Design review of a nanobody against a Rhodococcus SRPBCC family protein

Target, an SRPBCC family protein from Rhodococcus (possibly a single domain of it): MLTVHAEVRTPLDQKLVWGRIGDFFAIHRWHPDAEHTARDDSRNSVRCVALQGGGEAIEELINQTEQSYSYKMVGGSIPVCNYQATVAVARDGESGETVVSWDAEFDADGIPAEQARQLITGFYEGGLAAAVR

Starting binder, a nanobody of 123 residues: QVQLQESGGGLVQAGGSLRVSCAASGRINGSYTMAWFRQAPGKEREFLAAMSRFLVTKYGDSVRGRFTISRDYAKNSVDLQLDGLRPEDTAVYYCAAVVRGPVSESESGYDYWGQGTQVTVSS

The site combined a helical face of the target (Gln115, Gln118, Leu119, Gly122, Phe123), the stretch from Leu51 to Gly55, and loop residues Pro32, Asp33, Ile78, Pro79 and Ile111. The starting binder met it mainly through CDR2, with further contacts from Arg100 in CDR3 and Arg71 and Tyr73 in the framework. Numbering is sequential along each chain and follows no antibody scheme.

All structures and binding effects described here were computed, not measured in a laboratory. Each trial was compared with the reference, meaning the best design up to that point.

Trial 1. In comparison to the reference, the binder carrying Phe54 to Met and Leu55 to Val, both in CDR2, showed a large loss of predicted affinity. Phe54 had rested against target Asp33, Leu51, Ile78, Leu119 and Phe123, and Leu55 against target Pro79. The variant could not be placed reliably on the target. A flexible methionine and a shorter valine may have filled this mostly hydrophobic patch less well, though their effects could not be separated. Neither was kept.

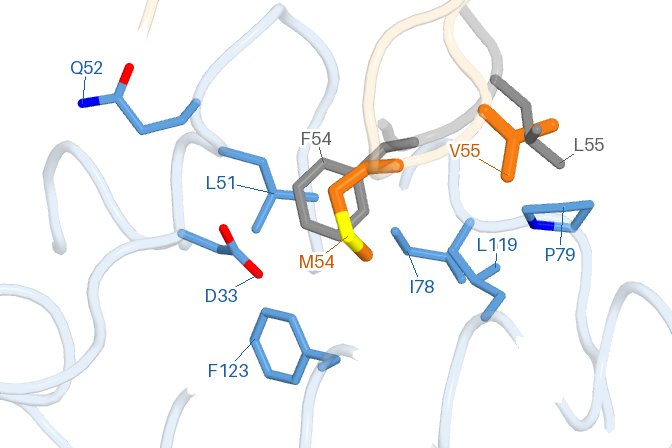
Phe54 to Met and Leu55 to Val near target Leu51, Ile78, Pro79, Leu119 and Phe123, with old side chains gray, new ones orange and target residues blue. The close-ups each come from a single predicted structure, whose polar contacts are dashed; a bond that most other predictions lack is treated as absent in the text.

Trial 2. What Ser52 to Leu in CDR2 and Pro102 to Asn in CDR3 did to modelled binding was reduce it sharply. Ser52 had lain against target Gly53, which Pro102 only grazed, and no dependable complex emerged after the change. Leucine may have been too bulky so near the target backbone, or losing proline may have loosened CDR3. The reference stood.

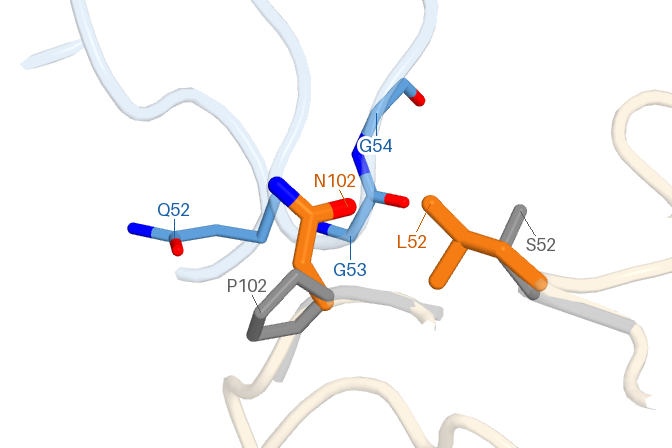
Ser52 to Leu and Pro102 to Asn, overlaid on the earlier design's pose beside target Gln52, Gly53 and Gly54.

Trial 3. So, Phe54 to Ile with Arg100 to Ser versus the reference: the variant was predicted to bind far more weakly. Arg100 had formed a salt bridge with target Asp33, hydrogen-bonded to the backbone of Pro32, and leaned on Pro32 and Gln52. Serine lacks that charge and reach, while isoleucine lacks the broad ring of Phe54. The variant's position was uncertain, and either mutation could have been responsible. Both were dropped.

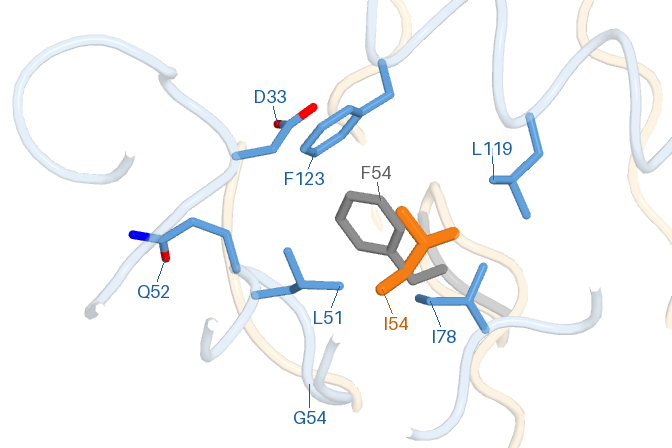
Phe54 to Ile among target Asp33, Leu51, Ile78, Leu119 and Phe123.

Trial 4. Summary for Thr33 to Arg in CDR1: a large predicted setback. The binder's Thr33 had only brushed target Gly53, yet with arginine there the binder found no convincing placement. Although the acidic target Asp33 was nearby, there was perhaps too little room for a long, charged side chain. Threonine stayed.

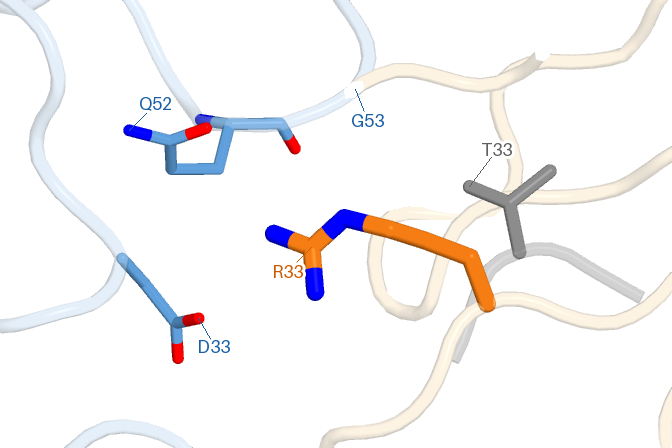
Binder Thr33 to Arg beside target Asp33, Gln52 and Gly53.

Trial 5. With Arg53 to Tyr in CDR2, the binder might well bind more avidly, as the prediction improved plainly. Arg53 had formed a salt bridge with target Asp33, and had touched Gly122 and hydrogen-bonded to its backbone. Tyr53 instead lay against target Leu119 and bonded to that residue's backbone. Elsewhere, a backbone hydrogen bond to target Gln115 passed from binder Arg71 to Tyr73, and Arg100 lost its bond to the Pro32 backbone. A ring with a polar tip seemed to suit the helix, and the lost salt bridge may have been affordable because Arg100 still paired with Asp33. This variant became the reference.

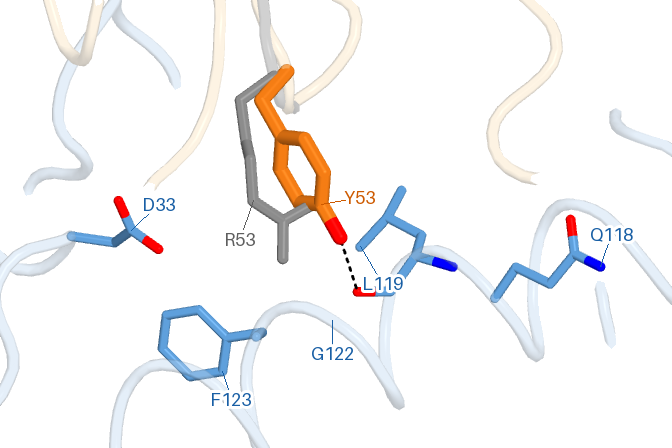
Arg53 to Tyr near target Asp33, Gln118, Leu119, Gly122 and Phe123.

Trial 6. In comparison to the reference, the binder carrying Arg100 to Ile showed a clear loss of computed affinity. Isoleucine preserved the packing against target Pro32 and Gln52 but could not form the salt bridge with Asp33. Binder Phe54 also lost touch with target Leu119, and a new hydrogen bond from binder Asp72 to target Gln115 did not compensate. This suggested that the charge of Arg100 mattered beyond its packing, and arginine was retained.

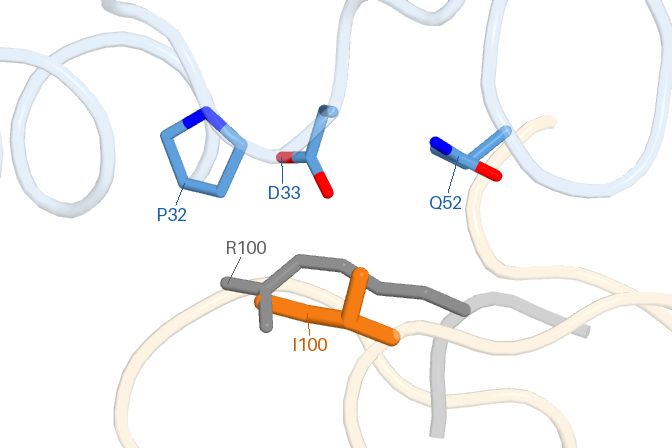
Arg100 to Ile beside target Pro32, Asp33 and Gln52.

Trial 7. What Thr33 to Ser and Phe54 to Ser did to predicted binding was weaken it greatly, leaving no trustworthy pose. The first mutation removed only a methyl group from a residue at the margin of target Gly53. The second put a small polar group where a ring had met target Leu51, Ile78, Leu119 and Phe123. It was chemically the likelier cause, but neither was tested alone, and both were discarded.

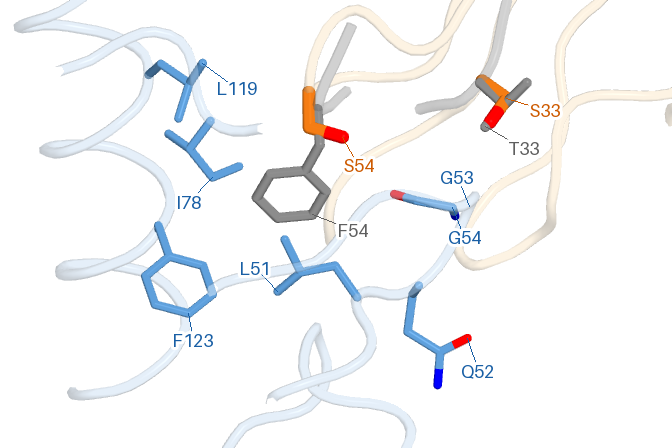
Phe54 to Ser and Thr33 to Ser, overlaid on the earlier design's pose near target Leu51, Gly53, Ile78, Leu119 and Phe123.

Trial 8. So, Ile28 to Thr in CDR1 with Lys58 to Asn in CDR2 versus the reference: the variant was expected to bind tighter. Neither position made a lasting contact with the target before or after, so the contacts did not explain the gain. The pair removed a hydrophobic side chain and a positive charge, which may have affected the loops indirectly. Both were carried forward, with neither credited individually.

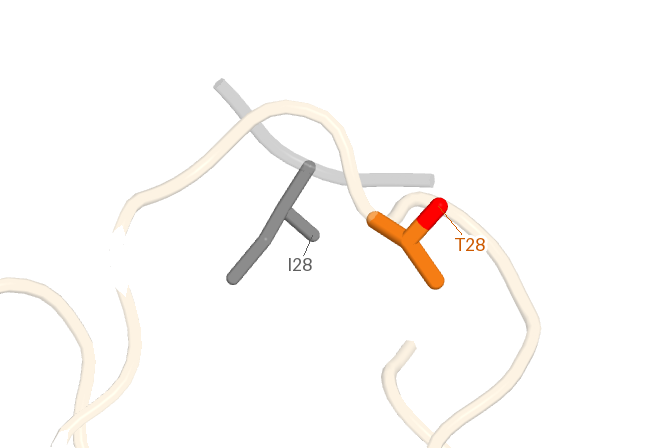
Ile28 to Thr, with no target residue near enough to be drawn.

Trial 9. Summary for Ser31 to Gly in CDR1 with Phe54 to Pro: a severe setback in modelled binding. In the reference, Ser31 hydrogen-bonded to target Asp33 and Phe54 still occupied the hydrophobic patch. Glycine removed the hydroxyl, while proline removed the aromatic ring and constrained the CDR2 backbone. The variant had no well-defined place on the target, and either change might have accounted for that. The reference was unchanged.

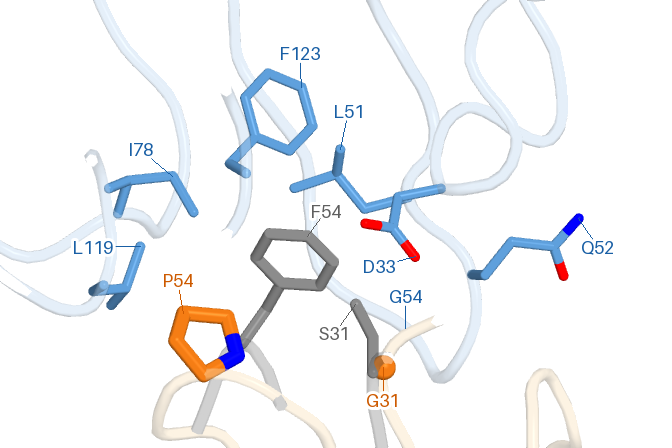
Phe54 to Pro and Ser31 to Gly, overlaid on the earlier design's pose near target Asp33, Leu51, Ile78, Leu119 and Phe123.

Trial 10. With Gly101 to Gln in CDR3, the binder might well bind less avidly, since the prediction was plainly poorer. Both residues merely skimmed target Gly53, and binder Ser52 even gained a hydrogen bond to the Gly53 backbone, so the contacts offered no explanation. Glycine may have allowed a loop shape that a larger residue disfavored. It was left in place.

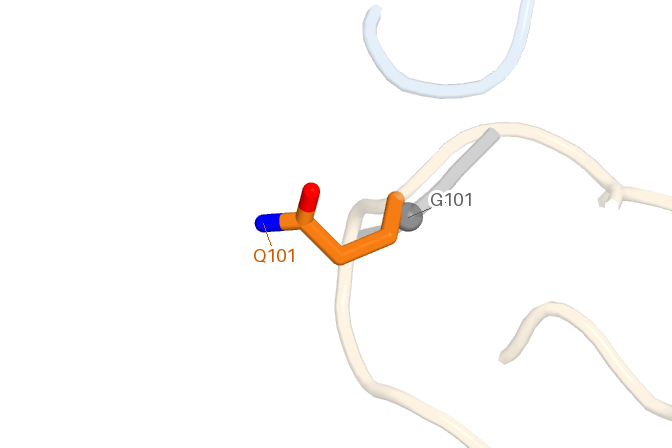
Gly101 to Gln, with no target residue close enough to appear.

Trial 11. In comparison to the reference, the binder carrying Ser52 to Tyr showed a steep fall in predicted affinity. Serine had fitted against target Gly53, whereas the tyrosine variant could not be positioned with confidence. Since glycine has no side chain, the binder approached the target backbone directly here, probably leaving no space for a ring. That reading also fitted the leucine of trial 2. Serine was kept.

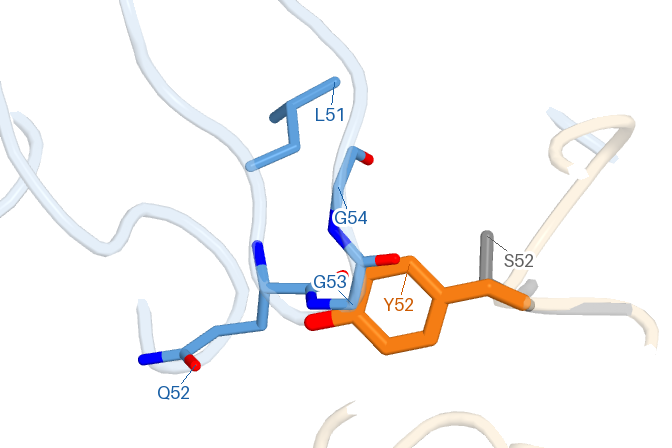
Ser52 to Tyr, overlaid on the earlier design's pose next to target Leu51, Gln52, Gly53 and Gly54.

Trial 12. What Met34 to Tyr in CDR1 did to computed binding was clearly improve it. Neither side chain touched the target consistently, so no direct contact accounted for the result. This position usually faces into the nanobody fold, and tyrosine may have altered how the binding loops were supported. The variant became the reference.

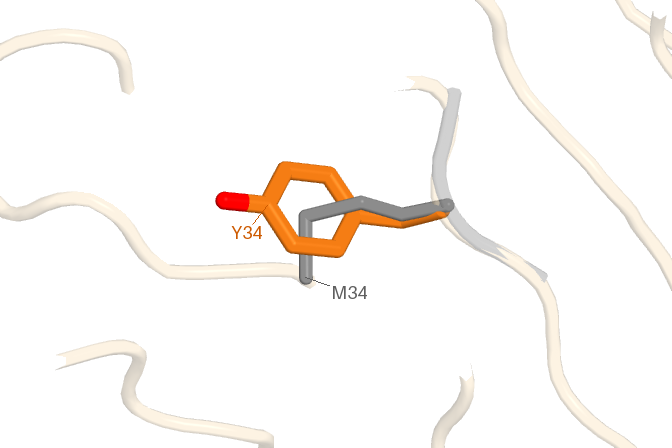
Met34 to Tyr, with no target residue within drawing range.

Trial 13. So, Tyr53 to Phe with Gly101 to Leu versus the reference: the variant was predicted to bind much more weakly. Tyr53 had by then been hydrogen-bonding to the backbones of target Gln118 and Leu119 while resting on Leu119. Phe53, lacking the hydroxyl, lost these contacts and lay against Gly122, and Leu101 still only grazed target Gly53. New hydrogen bonds from binder Ser52 to target Gly53 and from the Arg71 backbone to target Gln115 did not offset the loss. The hydroxyl plausibly mattered, but replacing Gly101 alone had already been costly in trial 10. Neither mutation was adopted.

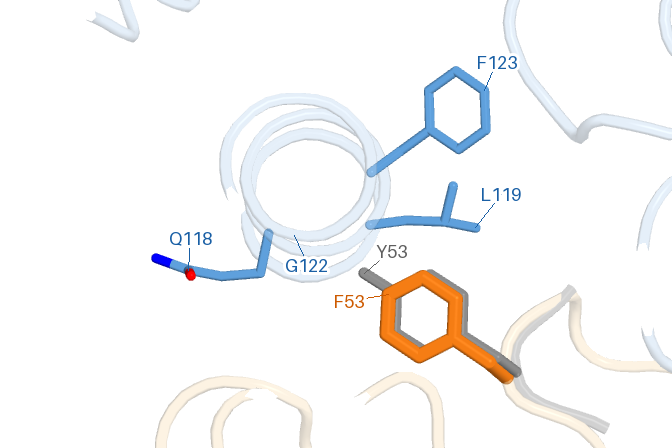
Tyr53 to Phe beside target Gln118, Leu119, Gly122 and Phe123.

Trial 14. Summary for Ser52 to Pro: a major predicted setback. Serine had sat against target Gly53, and the proline variant gave no credible arrangement with the target. Proline is compact, but it restricts the backbone and has no hydrogen-bond donor. Together with the leucine and tyrosine results, this suggested a need for a small, polar residue that leaves CDR2 undistorted. Serine remained.

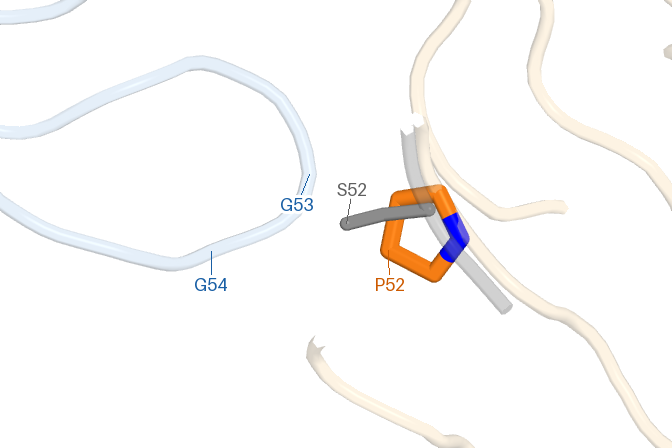
Ser52 to Pro next to target Gly53 and Gly54.

Trial 15. With Gly101 to Arg and Val103 to Phe in CDR3, the binder might well bind less avidly, the prediction being clearly worse. Both positions lost their faint contact with target Gly53. Binder Arg100 lost its packing against target Asp33 and Gln52, and Leu55 came away from Pro79, although the Arg71 backbone gained a hydrogen bond to Gln115. The bulkier pair may have displaced CDR3, with the share of each unknown. Both were set aside.

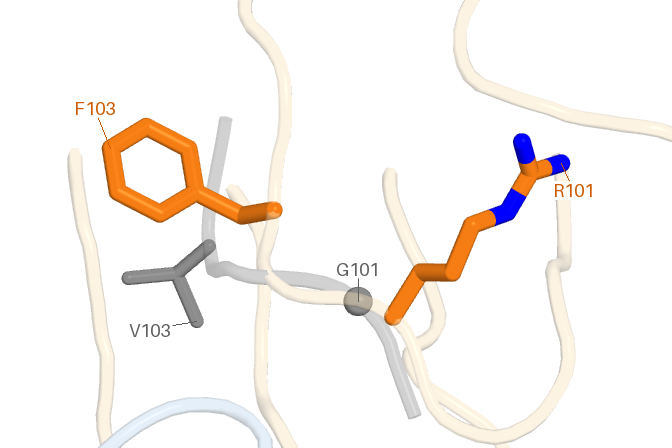
Gly101 to Arg and Val103 to Phe, with no target residue near enough to be shown.

The best design came from trial 12 and carried Ile28 to Thr, Met34 to Tyr, Arg53 to Tyr and Lys58 to Asn. It had a confidently modelled interface and was predicted to bind far better than the starting binder.

Final binder: QVQLQESGGGLVQAGGSLRVSCAASGRTNGSYTYAWFRQAPGKEREFLAAMSYFLVTNYGDSVRGRFTISRDYAKNSVDLQLDGLRPEDTAVYYCAAVVRGPVSESESGYDYWGQGTQVTVSS

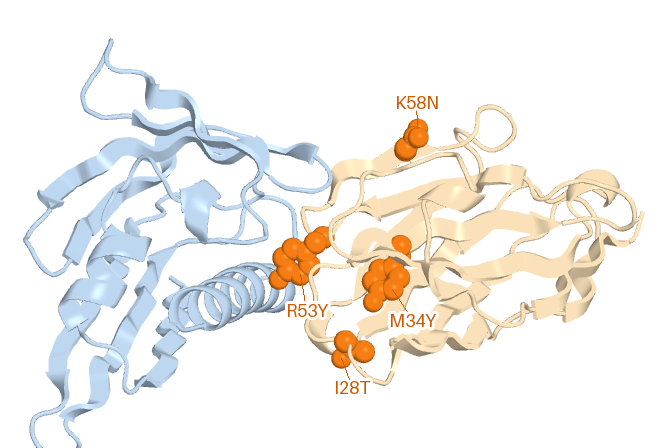
The whole final complex, with the target pale blue, the binder pale orange and the side chains that differ from the start as orange spheres.

The predictions favored an interface centered on CDR2. Binder Phe54 covered the hydrophobic patch of target Leu51, Ile78, Leu119 and Phe123, with Leu55 alongside on Pro79, Ile111 and Leu119, and Val56 on Gly54. Every variant lacking Phe54 fared far worse, although each carried a second mutation. Against the target helix, position 53 was best served by tyrosine, offering both a ring and a hydroxyl for backbone hydrogen bonds. Framework Tyr73 and Ala74 extended that contact. Target Asp33 called for a positive partner in binder Arg100 and also took a hydrogen bond from Ser31.

Near target Gly53, the predictions favored the small residues already present: Ser52, Thr33 and Gly101. They argued against added bulk at these positions, proline at 52, and removal of the charge at 100. Away from the interface, they favored Tyr34 and the pairing of Thr28 with Asn58, for reasons the contacts did not reveal.